Fitting an antibody to an acidic face of FosB

A tryptophan on a helix, surrounded largely by aspartates and glutamates, marks this site on FosB, a metallothiol transferase from Staphylococcus epidermidis. The binder is an antibody Fv. All structures and effects described here come from computation, and none from experiment.

Target sequence: MIKGINHITYSVSNIAKSIEFYRDILGADILVEGETSAYFNLGGIWLALNEEKNIPRSEIKYSYTHIAFTISDNDFEDWYIWLKENEVNILEGRDRDIRDKKSIYFTDLDGHKLELHTGSLEDRLSYYKEAKPHMNFYI

Starting antibody: VH: QVQLVQSGAEVKKPGASVKVSCKASGYTFTVGGIHWVRQAPGQGLEWMGYIKPNNGDTKYNEKFKGKATMTSDTSASTAYMELSSLRSDDTAVYYCARYQPGRLGFGYWGQGTTVTVSS VL: DIVMTQSPSTLSASVGDRVTITCKASQSINNKLAWYQQKPGKAPKLLISDASTLESGVPSRFSGSGSGTEFTLTISSLQPDDFATYFCQQTSSLPWTFGQGTKLEIK

Predicted structure:
Amino acid sequence: MIKGINHITYSVSNIAKSIEFYRDILGADILVEGETSAYFNLGGIWLALNEEKNIPRSEIKYSYTHIAFTISDNDFEDWYIWLKENEVNILEGRDRDIRDKKSIYFTDLDGHKLELHTGSLEDRLSYYKEAKPHMNFYI
Amino acid sequence: QVQLVQSGAEVKKPGASVKVSCKASGYTFTVGGIHWVRQAPGQGLEWMGYIKPNNGDTKYNEKFKGKATMTSDTSASTAYMELSSLRSDDTAVYYCARYQPGRLGFGYWGQGTTVTVSS
Amino acid sequence: DIVMTQSPSTLSASVGDRVTITCKASQSINNKLAWYQQKPGKAPKLLISDASTLESGVPSRFSGSGSGTEFTLTISSLQPDDFATYFCQQTSSLPWTFGQGTKLEIK
Repeated sequence: MIKGINHITYSVSNIAKSIEFYRDILGADILVEGETSAYFNLGGIWLALNEEKNIPRSEIKYSYTHIAFTISDNDFEDWYIWLKENEVNILEGRDRDIRDKKSIYFTDLDGHKLELHTGSLEDRLSYYKEAKPHMNFYI
Repeated sequence: QVQLVQSGAEVKKPGASVKVSCKASGYTFTVGGIHWVRQAPGQGLEWMGYIKPNNGDTKYNEKFKGKATMTSDTSASTAYMELSSLRSDDTAVYYCARYQPGRLGFGYWGQGTTVTVSS
Repeated sequence: DIVMTQSPSTLSASVGDRVTITCKASQSINNKLAWYQQKPGKAPKLLISDASTLESGVPSRFSGSGSGTEFTLTISSLQPDDFATYFCQQTSSLPWTFGQGTKLEIK
């Protein structure tokens, strides 16, 4: 049985600058720092960074693939202002219903897509069961 | 551990200027802004403005435009606030402060710098 | 500018008392209110952000509530360390503005 997410690894082009981003902008707790690697606790997830300087990275920018972290609704506007103040690359969101809850989509320095989201799966299912009855719901 | 350490107390005559320093440590100095807050004797707190050390951008409370000038030196991890044309009602404690990631409240403060303006 | 008005200006209380301090905003600030504690000769210390979020390391006897224009800070059982001046601050729009303060004194 799979019991959960063990960790997430990102390949980064500059370990020092990526540590600044995850530690000081996102507020991740640094656990281990190596010459070309770092481990963090970010929102209860083990996030690993490994430096790879000279690899192609253009294709990551085209993918919708991302990871979403939970923030409270109370913190949404504060997070947006904080990320803007620090010149983080904030992406334009999709068209949203109020019941989708709120999200900030952005990238790290290497184009990895990240999301701060105020809703839960339960919020999404409640909305979709009313608004999208054509979908199959197994829960 | 985030720390903001300010320069020592100053006694000035009316018409002089003073430059207060705020040295940051324990984080990347170019992340976030440095805010300045004053407190006159026996009075409340007044927000004066901020500087973003990453690009030097400033925002001033209109009350302090022309009085205060905020700068920073990234190589020294230090923010500065200069007060010009000092008057006796500029006598106050001046604090530097900053936010925590993702919150607008001031989670970190310098110890304060007392500026006394007297003839 | 958004005017923040605190009441009372001075509050006398004994160790073990429950106290409340009120802050009113001149216009709606939603939940964008912070509370600070300041002791003589010291910098303010952030207690609560966004009206009700208790900051790390702040004792659980402190709590905040309210939204819109009226906010309260509550200390459920006063301790000797709690005698200080308390300020509210709106974080809704620039310029940031503070209440005039509430001095909490030993009775």

Numbering is sequential along each chain and follows no antibody scheme. Antibody residues are marked heavy or light, and all others belong to the target.

In the starting model, heavy Val31 and heavy Pro101 rest against target Trp82, while heavy Thr28 hydrogen-bonds to Asp24. Heavy Leu104 and light Lys32 both engage Asp78. This design serves as the current lead until a variant outperforms it.

What follows from heavy p.Leu104Phe / light p.Asn31Ser, in CDR-H3 and CDR-L1?

Prediction: Modelled affinity is about the same, and the current lead stays. Heavy Leu104 lies against Asp78 and Ile81, with a backbone hydrogen bond to Asp78. The larger phenylalanine lies against Asp75, Asp78 and Trp79 without that bond, while light Ser31 preserves a hydrogen bond to Asn74. The antibody shifts, gaining bonds to Glu85 but parting heavy Pro101 from Trp82, so gains and losses may cancel.

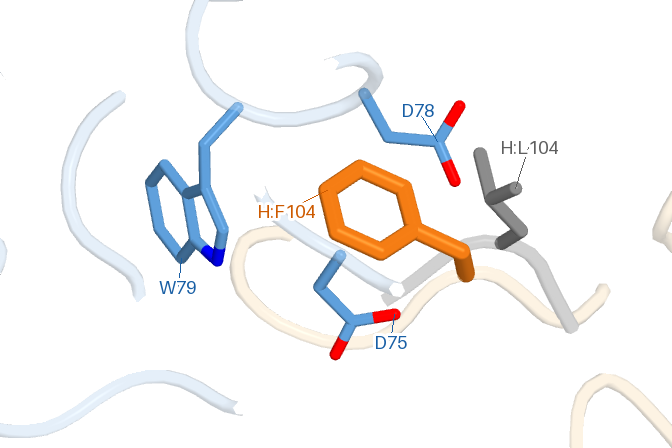
Heavy p.Leu104Phe by target Asp75, Asp78 and Trp79 (blue), with the old side chain gray, the new one orange and the old binder laid onto the new pose. Each close-up shows one of several predicted models, with close polar atoms joined by dashes; only those that persist from model to model count as bonds in the text.

How does heavy p.Pro101Val / p.Gly102Asn fare in CDR-H3?

Prediction: The pair is predicted to impair binding severely and is dropped. Heavy Pro101 had met Gly27 and Trp82, and heavy Gly102 had grazed Asp75, Asp78, Trp79 and Trp82. The variant cannot be placed reliably on the target. Proline restricts a backbone and glycine permits unusual turns, so the loop may lose its shape, though neither swap can be blamed alone.

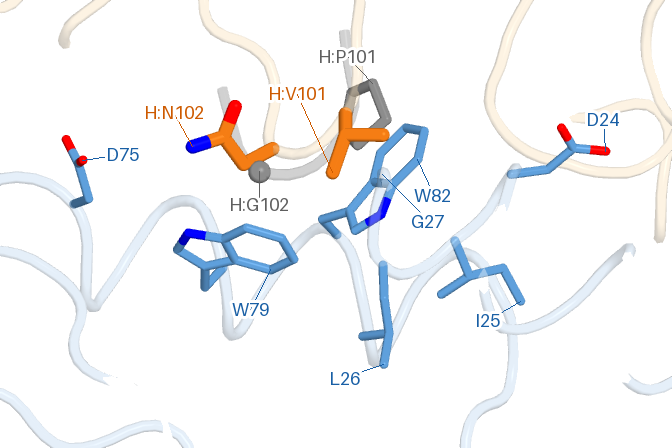
Heavy p.Pro101Val / p.Gly102Asn, with target residues including Gly27, Trp79 and Trp82.

What does heavy p.Lys52Leu do in CDR-H2?

Prediction: Computed affinity is higher, and this becomes the current lead. The lysine hardly reached Glu85 despite their opposite charges. Leucine packs against that glutamate, and heavy Asn54 gains a hydrogen bond to its backbone. The carbon stem of a glutamate offers nonpolar surface, which leucine seems to use well.

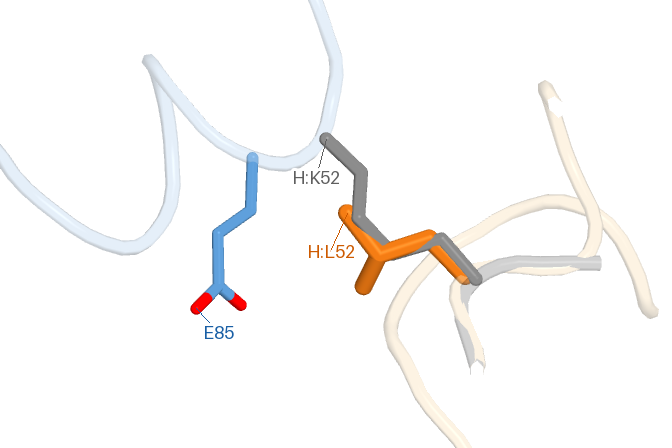
Heavy p.Lys52Leu beside target Glu85.

What about heavy p.Asn54Ile, in the same loop?

Prediction: The swap is predicted to improve binding slightly and is kept. The hydrogen bond to the Glu85 backbone gives way to packing against Asn86 and Glu87. An exposed hydrogen bond competes with water, so covering the end of this helix with a branched side chain may be worth a little more.

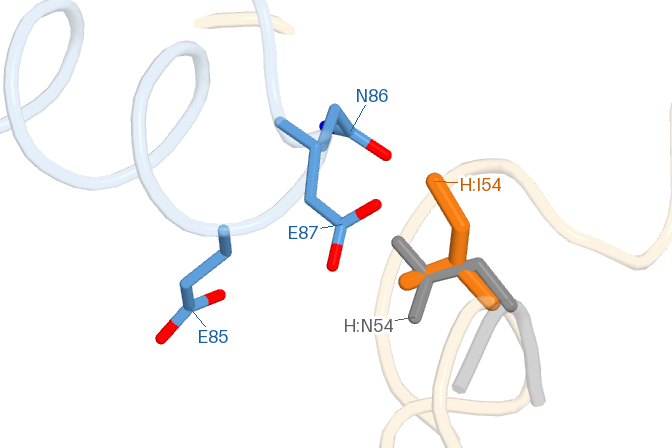
Heavy p.Asn54Ile with target Glu85, Asn86 and Glu87.

What is the effect of an aromatic ring in CDR-H3, through heavy p.Pro101Phe?

Prediction: Expected affinity hardly moves, so proline stays. Phenylalanine keeps the contact with Gly27 but trades Trp82 for Asp24. Heavy Tyr50 gains a hydrogen bond to Glu85 and light Lys32 a salt bridge to Asp75, without a net benefit.

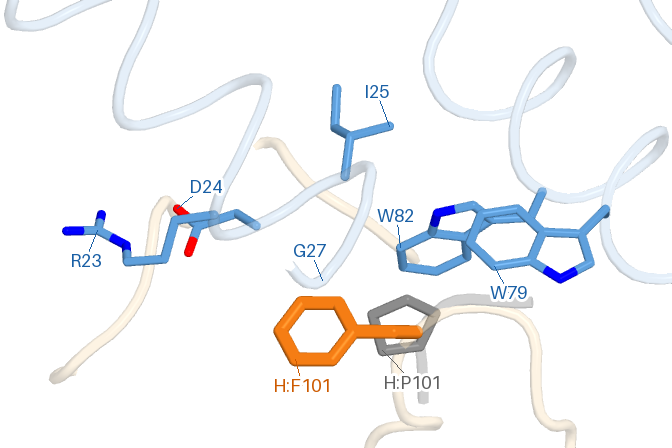
Heavy p.Pro101Phe among target residues including Asp24, Gly27 and Trp82.

And a small polar residue there, heavy p.Pro101Asn?

Prediction: Binding is again predicted to be similar, and the swap is set aside. Asparagine holds Trp82 and releases Gly27. Heavy Arg103 settles against Asp78, Ile81 and Trp82, while heavy Thr28 and heavy Leu104 lose contacts. Proline thus appears replaceable, which casts suspicion on the glycine swap in the earlier pair, although valine was not tested alone.

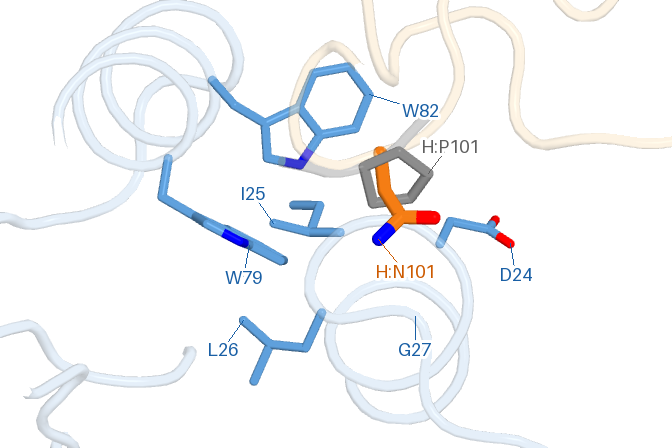
Heavy p.Pro101Asn near target Gly27, Trp79 and Trp82.

What happens with heavy p.Ile54Asn / p.Gln100Asn, spanning CDR-H2 and CDR-H3?

Prediction: Modelled affinity is lower, and the current lead stands. Heavy residue 54 recovers its bond to the Glu85 backbone but leaves Asn86 and Glu87, and heavy Asn55 loses its hydrogen bond to Glu87. Shortening heavy Gln100 removes a faint contact with Trp82. The result fits the earlier preference for isoleucine, but either swap may contribute.

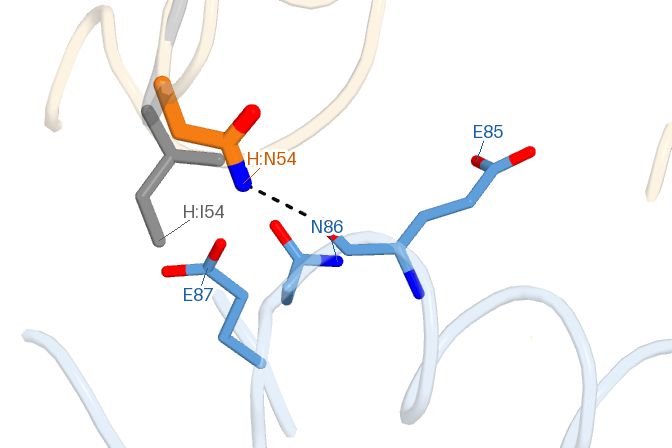
Heavy p.Ile54Asn next to target Glu85, Asn86 and Glu87.

How does CDR-H1 respond to heavy p.Gly32His?

Prediction: Computed affinity is far lower, so glycine is retained. Its backbone had hydrogen-bonded to Asn86, and with histidine no trustworthy bound arrangement emerges. A backbone this close to the target probably leaves little room for a ring, or needs a conformation that favors glycine.

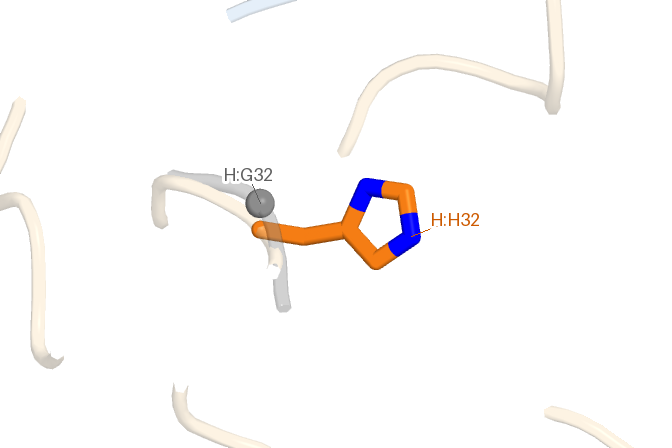
Heavy p.Gly32His, with the old binder overlaid on the new pose and no target residue near enough to draw.

What comes of heavy p.Asn55Arg / p.Gln100Ile / p.Gly102Lys, which adds positive charge to CDR-H2 and CDR-H3?

Prediction: Together the swaps are predicted to impair binding, and none is kept. Heavy Arg55 replaces a hydrogen bond to Glu87 with packing and a salt bridge, while heavy Ile100 only brushes Trp82, as glutamine did. Heavy Lys102 leaves glycine's place near Trp79 and Trp82 to pair with Asp29. The new salt bridges do not explain a loss. Replacing heavy Gly102 is again a plausible cause, though not an isolated one.

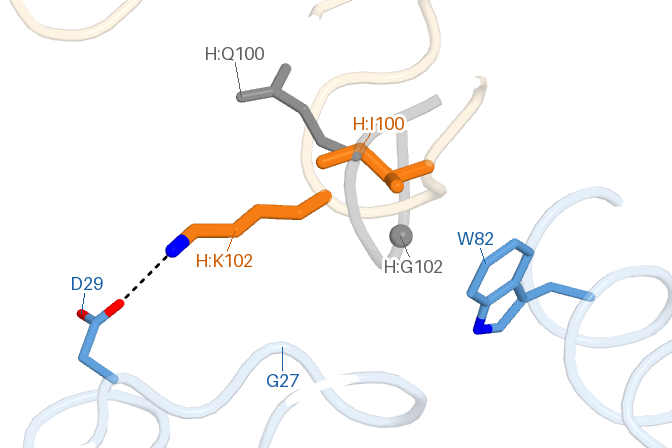
Heavy p.Gln100Ile / p.Gly102Lys with target Gly27, Asp29 and Trp82, the old binder overlaid on the new pose.

Where does heavy p.Gln100Gly / light p.Ser92Tyr, in CDR-H3 and CDR-L3, leave the design?

Prediction: Expected affinity is higher, and both swaps enter the current lead. Heavy residue 100 still only skims Trp82, and light residue 92 has no lasting target contact in either form. Nearby, heavy Tyr99 gains a hydrogen bond to Glu85 and heavy Pro101 reaches Trp79. Glycine may let its neighbors settle, but an indirect effect of the light swap cannot be excluded.

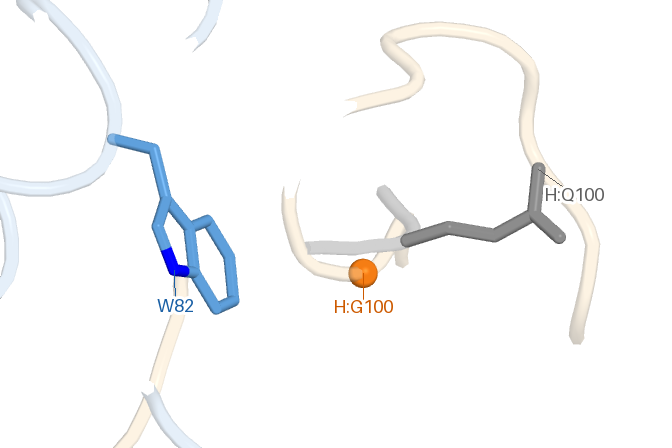
Heavy p.Gln100Gly beside target Trp82.

What results from heavy p.Asp57Glu / heavy p.Gly105Tyr / light p.Asn31Thr, across CDR-H2, CDR-H3 and CDR-L1?

Prediction: The combination is predicted to improve binding and is carried forward. Heavy residue 57 stays clear of the target, heavy Tyr105 newly grazes Asp78, and light residue 31 eases from packing against Asn74 to a glancing touch. Heavy Leu104 regains its backbone bond to Asp78 and its contact with Ile81, heavy Pro101 regains Gly27, and light Asp50 no longer sits near Asp78. Better seating and less repulsion could explain the gain, which cannot be assigned to one swap.

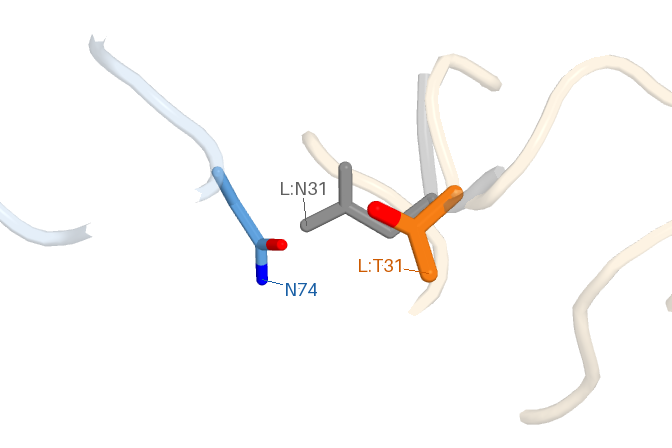
Light p.Asn31Thr beside target Asn74.

What does heavy p.Gly107His do at the base of CDR-H3?

Prediction: Modelled affinity is slightly higher, and histidine joins the current lead. Neither residue holds a contact with the target. Heavy Tyr99 loses its bond to Glu85 and heavy Pro101 leaves Ile25 and Trp79, so the contacts do not account for this small gain.

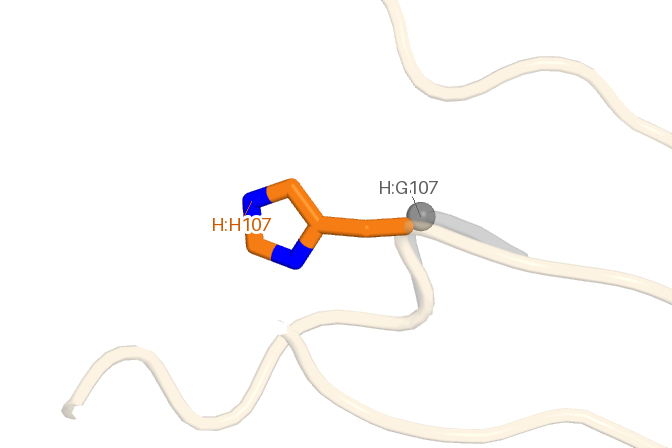
Heavy p.Gly107His, with no target residue close enough to show.

How does heavy p.Asn55His, in CDR-H2, compare?

Prediction: Little change in binding is expected, and asparagine remains. Histidine keeps the hydrogen bond to Glu87 and adds packing there, but heavy Ile54 loses touch with Asn86, perhaps an even exchange.

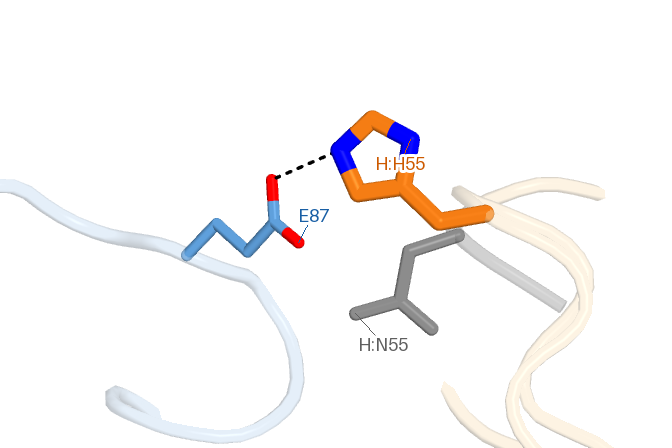
Heavy p.Asn55His facing target Glu87.

What if CDR-H1 carries heavy p.Val31Phe?

Prediction: Computed affinity is roughly level, so valine stays. Valine sits against Asp24, Ile25 and Trp82, whereas phenylalanine keeps Ile25 and exchanges the others for Glu20 and Asn86. Heavy Arg103 also gains a salt bridge to Asp75. The extra bulk seems to relocate the packing without improving it.

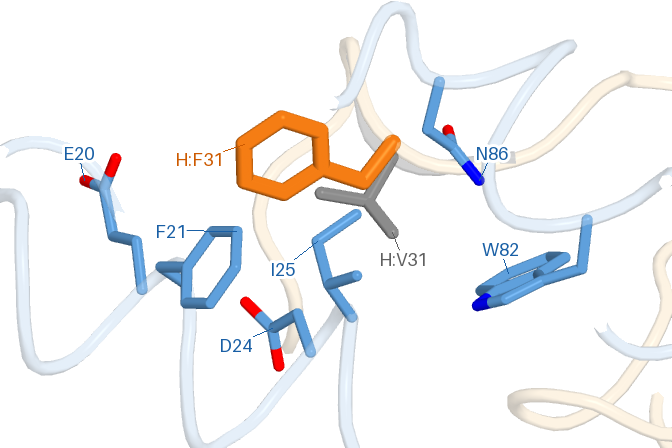
Heavy p.Val31Phe among target Glu20, Phe21, Asp24, Ile25, Trp82 and Asn86.

What is the outcome of heavy p.Tyr105Glu in CDR-H3?

Prediction: Binding is predicted to be about the same, and the swap is not adopted. Where tyrosine grazed Asp78, glutamate sets a negative charge beside it. A new salt bridge from heavy Arg103 to Asp75 may offset the repulsion, and the tyrosine ring appears dispensable.

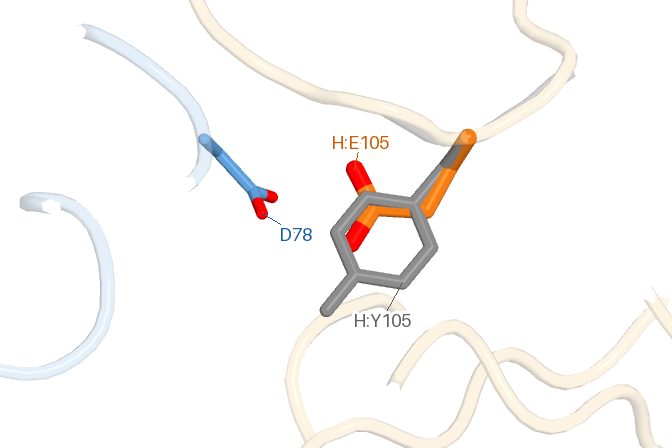
Heavy p.Tyr105Glu next to target Asp78.

The best design overall combines heavy p.Lys52Leu / p.Asn54Ile / p.Asp57Glu / p.Gln100Gly / p.Gly105Tyr / p.Gly107His with light p.Asn31Thr / p.Ser92Tyr. Its predicted affinity is far higher than that of the start, and its interface is modelled with confidence.

Final antibody: VH: QVQLVQSGAEVKKPGASVKVSCKASGYTFTVGGIHWVRQAPGQGLEWMGYILPINGETKYNEKFKGKATMTSDTSASTAYMELSSLRSDDTAVYYCARYGPGRLYFHYWGQGTTVTVSS VL: DIVMTQSPSTLSASVGDRVTITCKASQSINTKLAWYQQKPGKAPKLLISDASTLESGVPSRFSGSGSGTEFTLTISSLQPDDFATYFCQQTYSLPWTFGQGTKLEIK

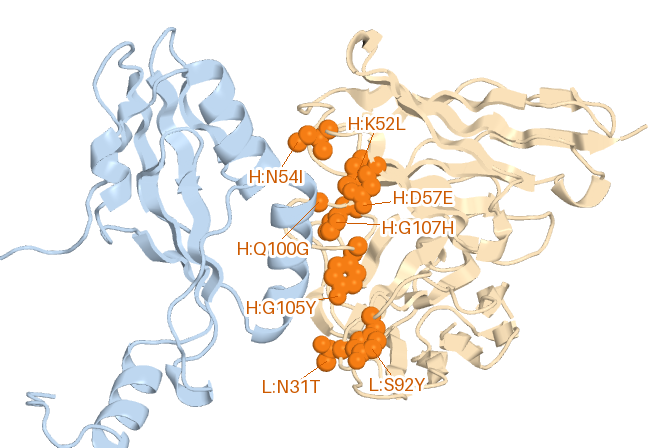
The whole final complex, with the target pale blue, the antibody pale orange and side chains that differ from the start as orange spheres.

The predictions favor a binder that covers Trp82 with largely nonpolar side chains, here heavy Val31, heavy Tyr99 and heavy Pro101, with no advantage from phenylalanine at heavy 31 or 101. Along Glu85 to Glu87, they favor aliphatic residues at heavy 52 and, more mildly, heavy 54, beside a hydrogen-bonding residue at heavy 55. Heavy Thr28 supplies hydrogen bonds to Asp24, heavy Leu104 covers Asp78 and Ile81, and light Lys32 pairs its positive charge with Asp78 while joining light Asp50 in bonding to Asn74.

The predictions also favor keeping glycine at heavy 32 and probably heavy 102, where larger residues appeared only in poorer variants. Glycine at heavy 100 may help as well, though it was never tested alone. They argue against crowding these loop positions, and against assuming that an added salt bridge will help simply because the site is acidic.